# Fitting a minibinder to a glyoxalase-like protein

An exposed strand edge poses a double chemical problem. Its backbone offers hydrogen bonds to any well-aligned strand, but a partner must also suit the side chains around it. On our target, a glyoxalase-like domain-containing protein, these mix acidic, basic and hydrophobic groups.

Target sequence: MRRSTLDHLVIVSPSLRLGARFVESQLGVQMQPGGQHTRMSTHNLLLRLGESFYLEVIAPDSMAPSSTRPRWFALDKLSAQTSPFLAHWVARTEHLDNADEGLRKVFGEIEPMSRGALSWKISIQPDGQLPFEGALPSLIDWGESEHPAQRLDDSGCKLQRLEISYPDPHLVERQLESIGFNGPVSVLRNERYALKAYITTPNGLSIL

Starting binder sequence: MTDEELDRIVEALLQQARANGDNKVRFRFSDSDDGDDIVIFFWDNLSDAELAVLARLLRQAMERRQ

A model of the two together, with the target as the first chain:
């Protein structure tokens, strides 16, 4: 029976600089360099949120060759005027290469990815869009790799809870049940999709 | 009812769900016919202090939705 839990949160941004400034303004801490995703022509910054949780700022890498496919995380929809925002989240599971057709229809095809020496499997929609506009997570399988949070400094930030707003929380609930989800996630009925992350910081509780 | 009394009620419901081995609780705070208004996932090993914080956050979220 498949089990999953929260792995990380994803802020999308037109550039890493803009995303980093956004995180610093909201959380009062600086992010660490991540790396480059050659297959997607993106790069990222990371911030530890716990022993096995982190925050990612991801942006198109203007110094990389153009991607021949749509960029993940709906990044191709951003304009230079788009403010960074918490757009998506990722759930961790094991044995993702055993995913059946039903899982792939909802969460996307399972593809290998790497960033430097780090490698994983992850679900990706063919058009780069996000399942349920981002209310459902992408699925990641770290395999034998050490979890990225283990290599991040503890800046004093801890994720308390992720809040998901969605028009039909029952649909989100059913899909999270189908992947055996356990973790600090609340789903609320709301006309529009949105995410809010409740994060304890050195300066107190912040909402991202 | 006071905010503190509501927090304690919500905390007790979450504690009961944890004691039963549930990993989620559903709350409905509107008369909508369709699905739950709020669904809370959690993991089995939450401390009592974390449950108290969660209860307060849930109350605040419920108040924003009313």
């Amino acid at each position: 029976m498949r089990r999953s839990t929260l792995d990380h949160l994803v802020i999308v941004s037109p550039s890493l600089r803009l995303g980093a400034r956004f995180v610093e303004s909201q959380l009062g801490v600086q992010m660490q360099p991540g790396g480059q995703h050659t297959r997607m022509s993106t790069h990222n910054l990371l911030l530890r949120l716990g022993e096995s949780f982190y925050l990612e700022v991801i942006a198109p890498d203007s110094m990389a060759p153009s991607s021949t496919r749509p960029r993940w995380f709906a990044l191709d929809k951003l304009s230079a005027q788009t403010s960074p925002f918490l757009a998506h989240w990722v759930a961790r599971t094991e044995h993702l290469d055993n995913a059946d057709e039903g899982l792939r229809k909802v969460f996307g095809e399972i593809e290998p990815m790497s960033r430097g020496a780090l490698s994983w499997k992850i679900s990706i929609q063919p058009d780069g869009q996000l399942p349920f506009e981002g209310a459902l997570p992408s699925l990641i399988d770290w395999g034998e790799s050490e979890h990225p949070a283990q290599r991040l400094d503890d800046s004093g930030c801890k994720l308390q809870r992720l809040e998901i707003s969605y028009p039909d929380p029952h649909l989100v609930e059913r899909q999270l049940e189908s992947i055996g989800f356990n973790g600090p996630v609340s789903v609320l009925r709301n006309e529009r999709y949105a995410l809010k992350a409740y994060i304890t910081t050195p300066n107190g509780l912040s909402i991202l | 009812m006071t905010d503190e009394e509501l927090d304690r009620i919500v905390e007790a419901l979450l504690q009961q769900a944890r004691a039963n081995g549930d990993n989620k609780v559903r709350f409905r705070f509107s008369d909508s016919d369709d699905g739950d208004d709020i669904v809370i996932f959690f993991w089995d090993n939450l401390s009592d202090a974390e449950l108290a914080v969660l209860a307060r956050l849930l109350r605040q979220a419920m108040e924003r939705r009313q």

The 66-residue binder pairs its second strand with the target strand running from V185 to R189. Its first strand faces a target helix, and its second helix lies across the target's sheet. All structures and binding changes here come from a computational model that assesses predicted interfaces, not from measurements.

## Round 1: A55I/Q60F

Both replacements sit in the binder's second helix, where neither A55 nor Q60 touches the target consistently. Modeling suggests that the binder gains affinity, and the variant becomes the current lead.

I55 still has no lasting contact, while F60 grazes target Y198. An aromatic neighbor for that tyrosine may help, as may better packing within the binder, but the two replacements cannot be credited separately.

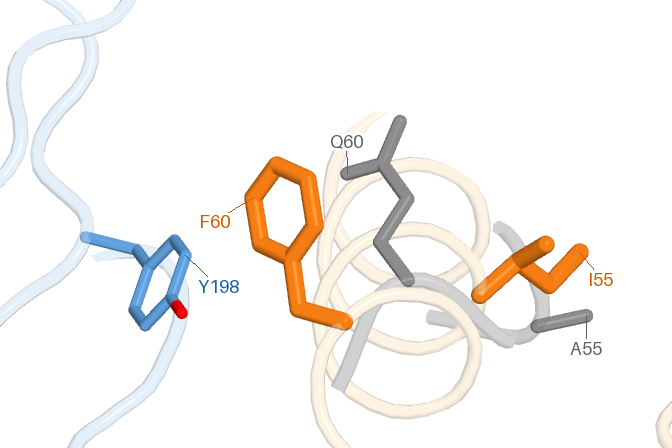
Q60F and A55I with target Y198, showing old side chains in gray, new ones in orange and target residues in blue. Here and below, any dashes link polar atoms that lie close in one sampled model; the text counts only contacts that most of the models share.

## Round 2: D37N

D37, in the binder's second strand, shares a backbone hydrogen bond with target R189. Here is the prediction for D37N: binding is sharply down.

The variant has no reliable placement on the target and is dropped. Asparagine can make the same backbone bond, so the likelier cause is the loss of negative charge near the arginine.

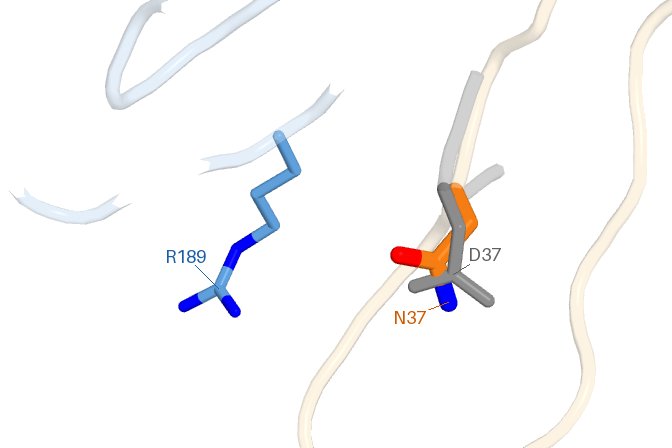
D37N beside target R189.

## Round 3: K24E

K24, in the binder's first strand, rests against target E173 and E177 and forms salt bridges with them. The K24E variant's predicted affinity decreases steeply, so lysine stays.

No convincing complex emerges. Reversing the charge probably turns attraction to this acidic helix into repulsion.

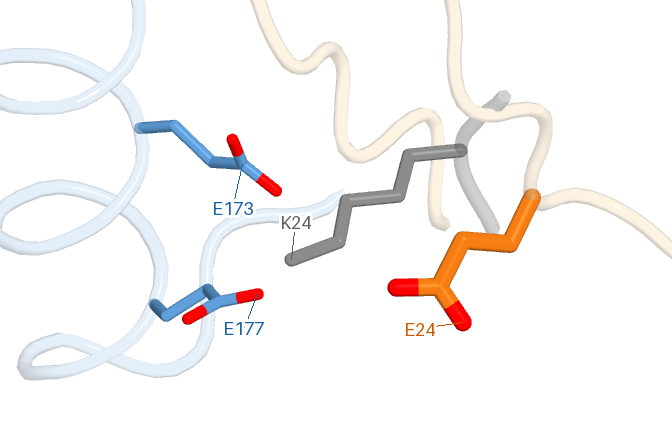
K24E with target E173 and E177, the variant overlaid on the earlier pose.

## Round 4: K24Q/V53I

Neutral glutamine replaces the same lysine, while second-helix V53, which touches target Q160, becomes isoleucine. Modeling suggests that the binder loses much of its affinity, and neither replacement is kept.

The binding geometry is uncertain. Alongside K24E, this hints that position 24 needs a positive charge, although the larger isoleucine could share the blame.

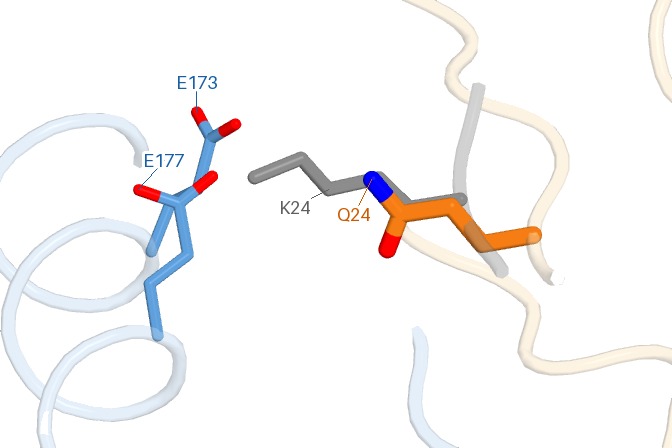
K24Q with target E173 and E177, the variant overlaid on the earlier pose.

## Round 5: D7E

D7 lies in the binder's first helix and makes no regular contact with the target. The computed call for D7E is that binding is up, and E7 joins the current lead.

E7 makes no regular contact either, so the interface does not explain the gain. Glutamate generally favors helices more than aspartate does, which might steady the fold.

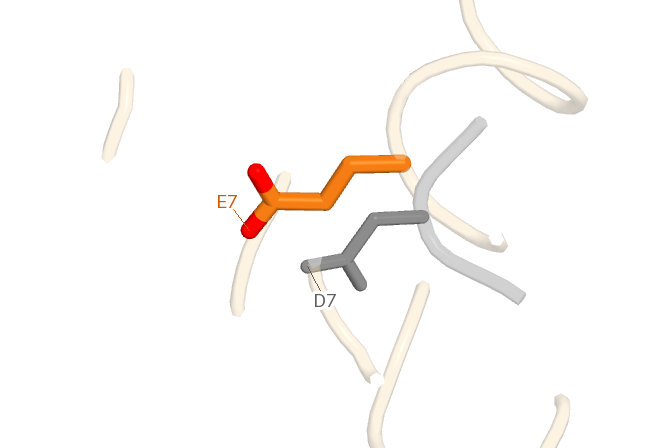
D7E, with no target residue close enough to draw.

## Round 6: D37N/L54Y

In the current lead, binder D37 meets target R189 through a salt bridge as well as the backbone bond, and second-helix L54 leans on target R161. The D37N/L54Y variant's predicted affinity falls markedly, and it is set aside.

N37 only brushes R189, while Y54 touches target R161 and P184 and hydrogen-bonds to the V185 backbone. The binder shifts: its I38 trades target L188 for H170, and its V39 loses the backbone bond to target V187. The new contacts apparently cannot offset the disturbed strand pairing.

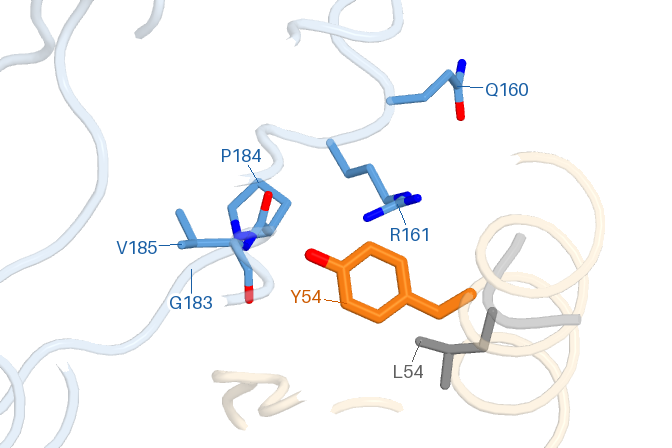
L54Y among target Q160, R161, G183, P184 and V185, the old binder overlaid on the new pose.

## Round 7: L54Y

Now the binder leucine against target R161 changes alone. Modeling suggests that, upon L54Y, the binder suffers a large loss of affinity, so leucine remains.

Y54 still touches R161, but binder F41 loses contact with target E173, binder F42 its backbone bond to target G183, and binder W43 its contact with target F53. The bulkier ring seems to fit only at the expense of nearby interactions.

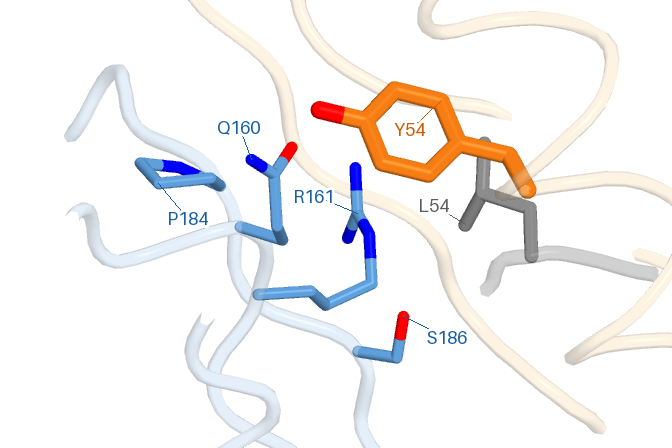
L54Y with target Q160, R161, P184 and S186.

## Round 8: D37N

D37N is tried alone on the lead carrying E7, where the aspartate has both its backbone bond and salt bridge to target R189. Here is the prediction: binding is far down, and D37 stays.

The model cannot place the variant with confidence. Since the two side chains are similar in size, charge again looks like the important difference.

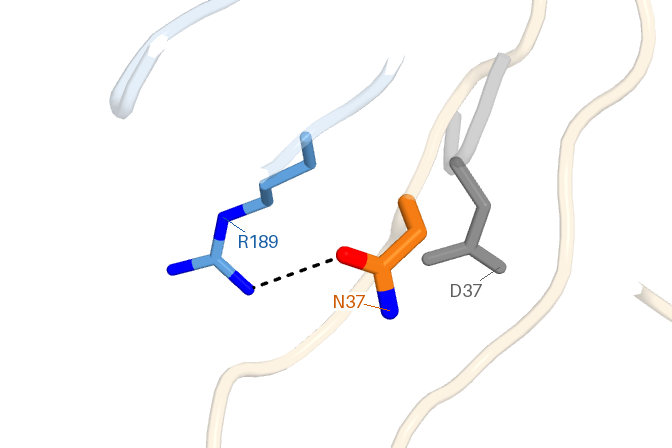
D37N next to target R189.

## Round 9: R8S/L54Y

Binder R8, in the first helix, has no persistent target contact, while L54 lies against target R161. The R8S/L54Y variant's computed affinity decreases greatly, leaving the current lead in place.

S8 stays off the interface, and Y54 touches target R161 and S186. The binder moves, its I40 reaching target P169 as its V39 unpairs from target V187. Given round 7, the tyrosine alone could account for the loss.

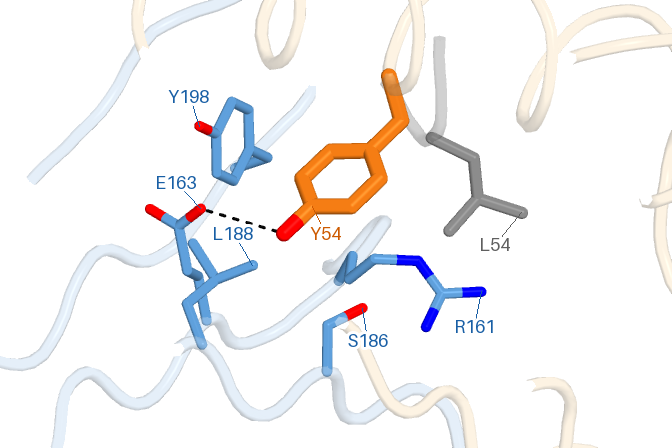
L54Y with target R161, E163, S186, L188 and Y198.

## Round 10: N23Y/V53T

Binder loop residue N23 touches target N182 and hydrogen-bonds to the F181 backbone. Binder V53 now sits against target Q160, Y198 and L205. Modeling suggests that, upon N23Y/V53T, the binder gains affinity, and both replacements enter the current lead.

Y23 keeps the N182 contact without the hydrogen bond, and T53 keeps Q160 and Y198 but not L205. These contacts do not readily explain a gain. Threonine may suit a partly polar patch, or tyrosine may cover more surface, but neither is tested alone.

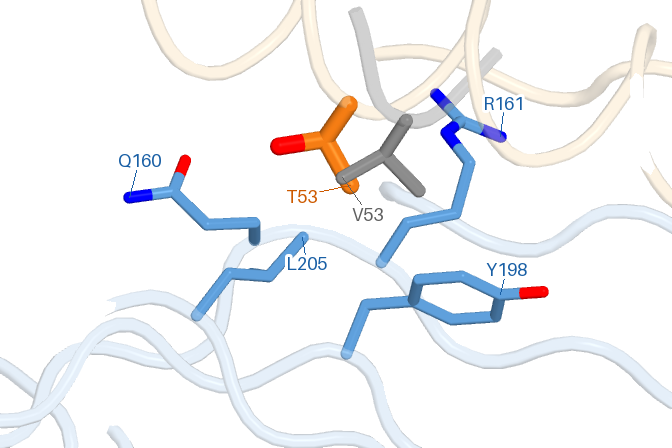
V53T with target Q160, R161, Y198 and L205.

## Round 11: R26F/I38G

In the binder's strands, R26 forms a salt bridge with target E173, and I38 nestles against target S186 and L188. The computed call for R26F/I38G is that binding is steeply down, so the pair is discarded.

No dependable pose is found. Phenylalanine cannot form the salt bridge, and glycine removes packing while making a strand more flexible, so either could be responsible.

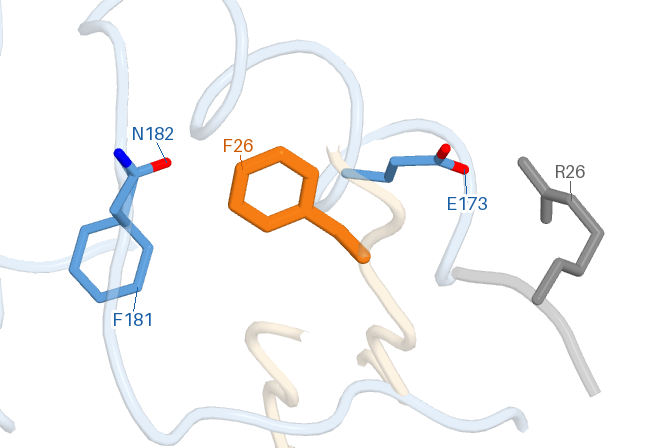
R26F with target E173, F181 and N182, the variant overlaid on the earlier pose.

## Round 12: L6A/L54Y

Binder L6 is a first-helix residue without a regular target partner, and L54 still rests on target R161. The L6A/L54Y variant's predicted affinity drops heavily, and both leucines stay.

A6 gains no partner, and Y54 merely skims target Q160, R161 and P184. Binder D37 gains a salt bridge to target R189, but binder I38, T53 and R56 lose target S186, Y198 and L205, respectively. The tyrosine probably unseats the second helix, while alanine's share is unknown.

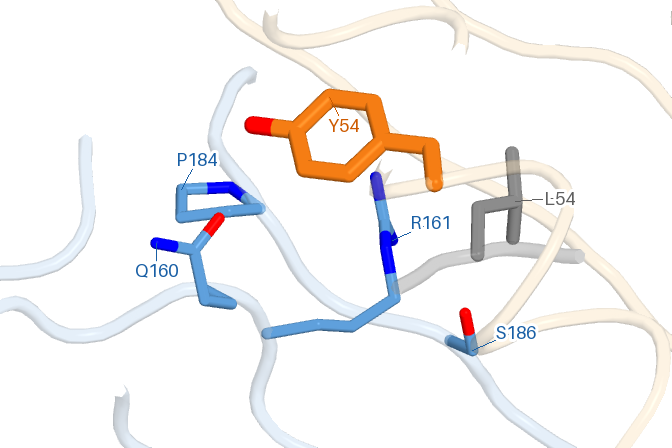
L54Y near target Q160, R161, P184 and S186.

## Round 13: D37N/L54Y

This pair returns on a lead where binder D37 only lightly touches target V187, L188 and R189, and L54 contacts target R161. Modeling suggests that the binder loses a great deal of affinity, and the current lead stands.

The complex is too uncertain to describe, which fits the large predicted cost of each replacement alone.

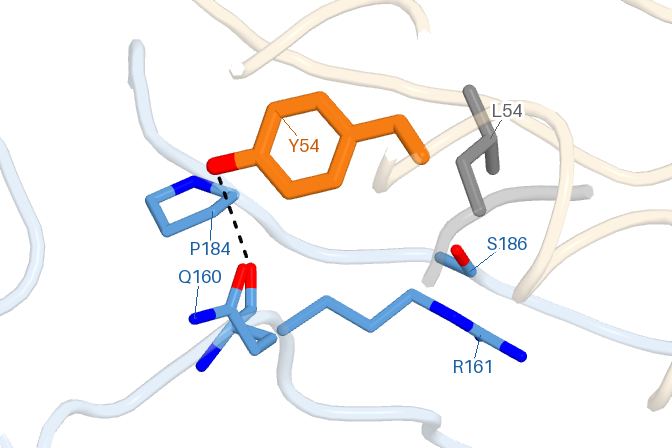
L54Y alongside target Q160, R161, P184 and S186.

## Round 14: R8S/D37N

Serine replaces binder R8, away from the interface, and asparagine replaces D37, at the fringe of target V187 to R189. Here is the prediction: binding is down by a wide margin, and neither is retained.

The variant finds no settled position. D37N is the likelier cause, since it is predicted to be costly alone, whereas R8S is never isolated.

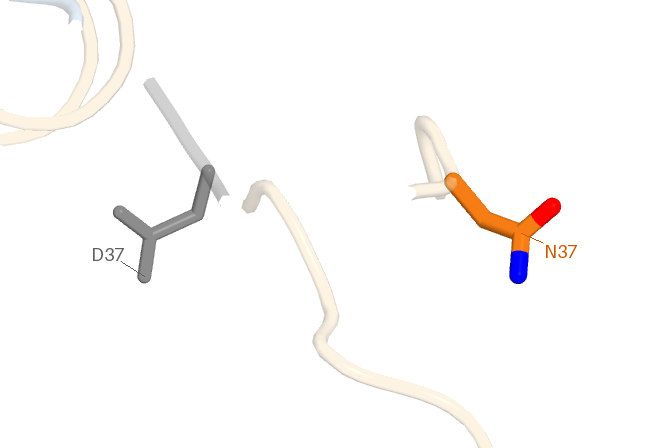
D37N overlaid on the earlier pose, with no target residue close enough to draw.

## Round 15: Y23N/D37N

Binder Y23, against target N182, reverts to asparagine, and D37, loosely beside target R189, also becomes asparagine. The variant's modeled affinity decreases sharply, so Y23 and D37 carry on.

There is no trustworthy pose to inspect. Restoring the original loop residue evidently does not compensate for D37N, and may add a cost of its own.

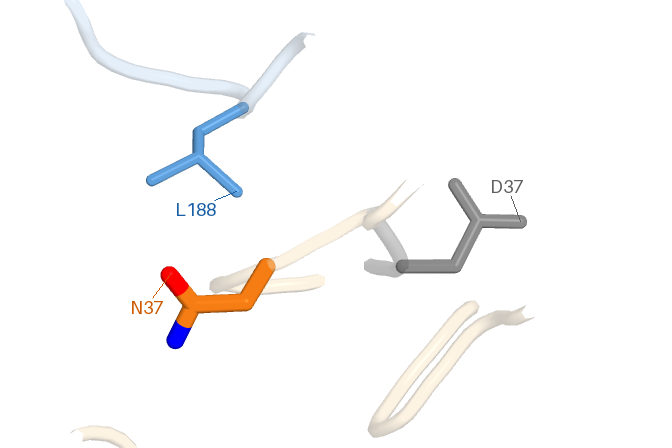
D37N with target L188.

## Round 16: W43G/R56L

W43, in the loop after the binder's second strand, lies against target F53 and G183, while second-helix R56 touches target L205. Modeling suggests that, upon W43G/R56L, the binder loses much of its affinity, and the variant is dropped.

Its placement is unresolved. Removing a broad aromatic ring plausibly costs the loop its anchor, though R56L may contribute too.

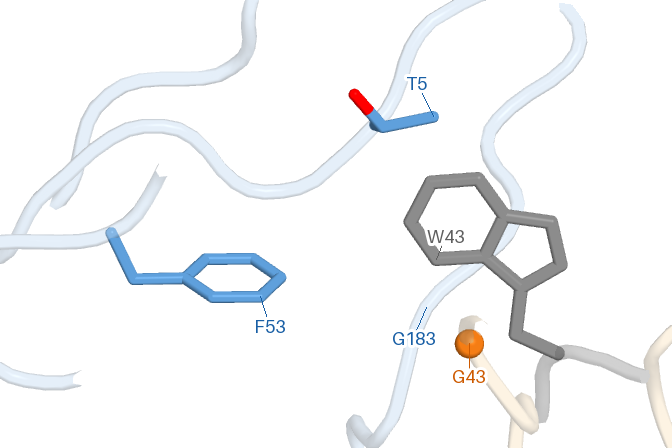
W43G with target T5, F53 and G183.

## Round 17: R26L/F41Y

Binder R26 pairs with target E173. Second-strand F41 tucks among target E173, L176, F181 and V185, and its backbone bonds to target R161 and V185. The computed call for R26L/F41Y is that binding is far down, leaving the current lead unchanged.

The model offers no credible arrangement. Leucine forfeits a salt bridge and tyrosine brings a hydroxyl to a largely hydrophobic patch, and either might explain the result.

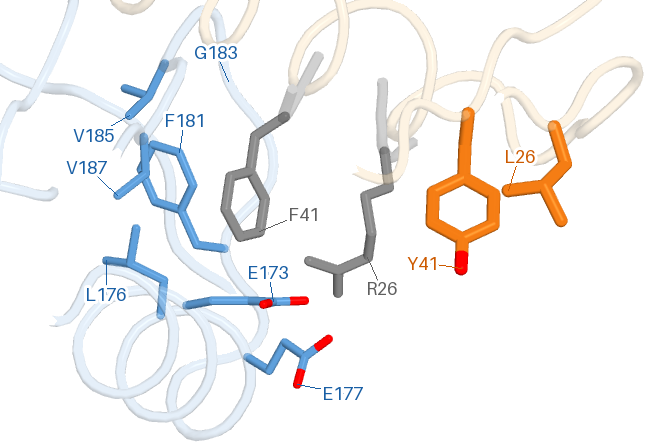
F41Y and R26L overlaid on the earlier pose, with target residues including E173, L176, F181 and V185.

## Round 18: D36E/A49G

Binder loop residue D36 forms a salt bridge with target R189, and second-helix A49 just reaches target Q160. The D36E/A49G variant's predicted affinity decreases greatly, and it is not kept.

E36 preserves the salt bridge and G49 the glancing contact, while binder I38 loses target S186. That hardly explains so large a drop. Glycine may weaken the helix, or the longer acid may nudge the strand.

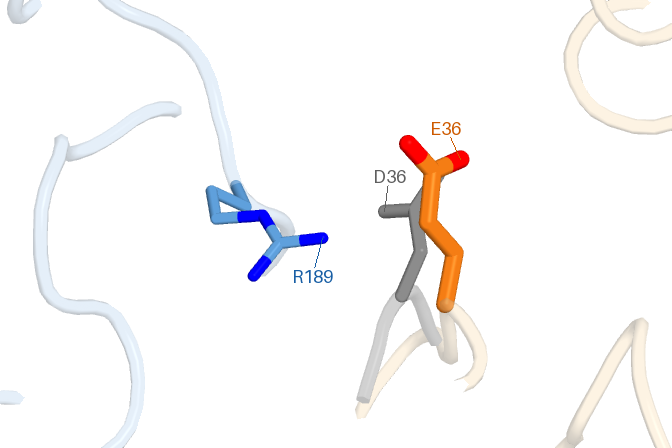
D36E beside target R189.

## What this target wants from a binder

The best design overall comes from round 10 and carries D7E/N23Y/V53T/A55I/Q60F. Its predicted binding is far better than that of the starting binder, and its interface is modeled with confidence.

Final binder sequence: MTDEELERIVEALLQQARANGDYKVRFRFSDSDDGDDIVIFFWDNLSDAELATLIRLLRFAMERRQ

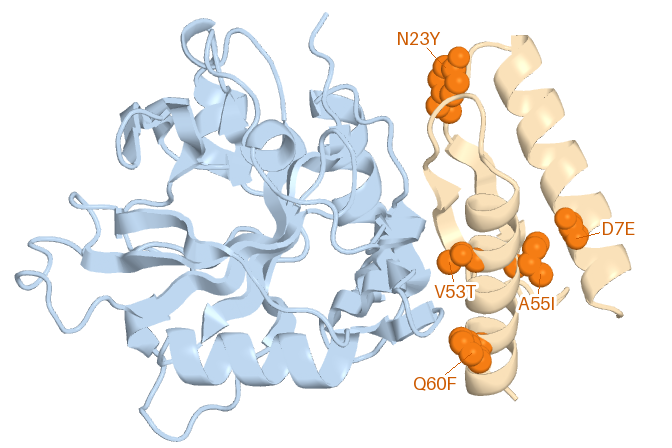
The final complex, with the target pale blue, the binder pale orange and side chains that differ from the start as orange spheres.

The predictions favor an undisturbed backbone pairing, with binder V39, F41 and F42 bonded to target V187, V185 and G183. Hydrophobic side chains at binder I38, F41 and W43 pack around this seam, although their replacements are tested only in pairs.

They also favor matched charges: positive binder K24 and R26 toward the target's E173/E177 patch, and negative binder D36 and D37 near target R189. The evidence is cleanest for K24 and D37, even though D37's salt bridge comes and goes between models.

On the binder's second helix, the favored design has leucine at 54 against target R161, with small, polar T53 and hydrophobic L57 and F60 around target Y198. Away from the interface, the predictions prefer glutamate to aspartate at binder position 7.

They argue against reversing the charge at 24, neutralizing 37 or putting tyrosine at 54. Less directly, they warn against uncharged residues at 24 or 26, a hydroxyl on F41, and glycine at 38, 43 or 49.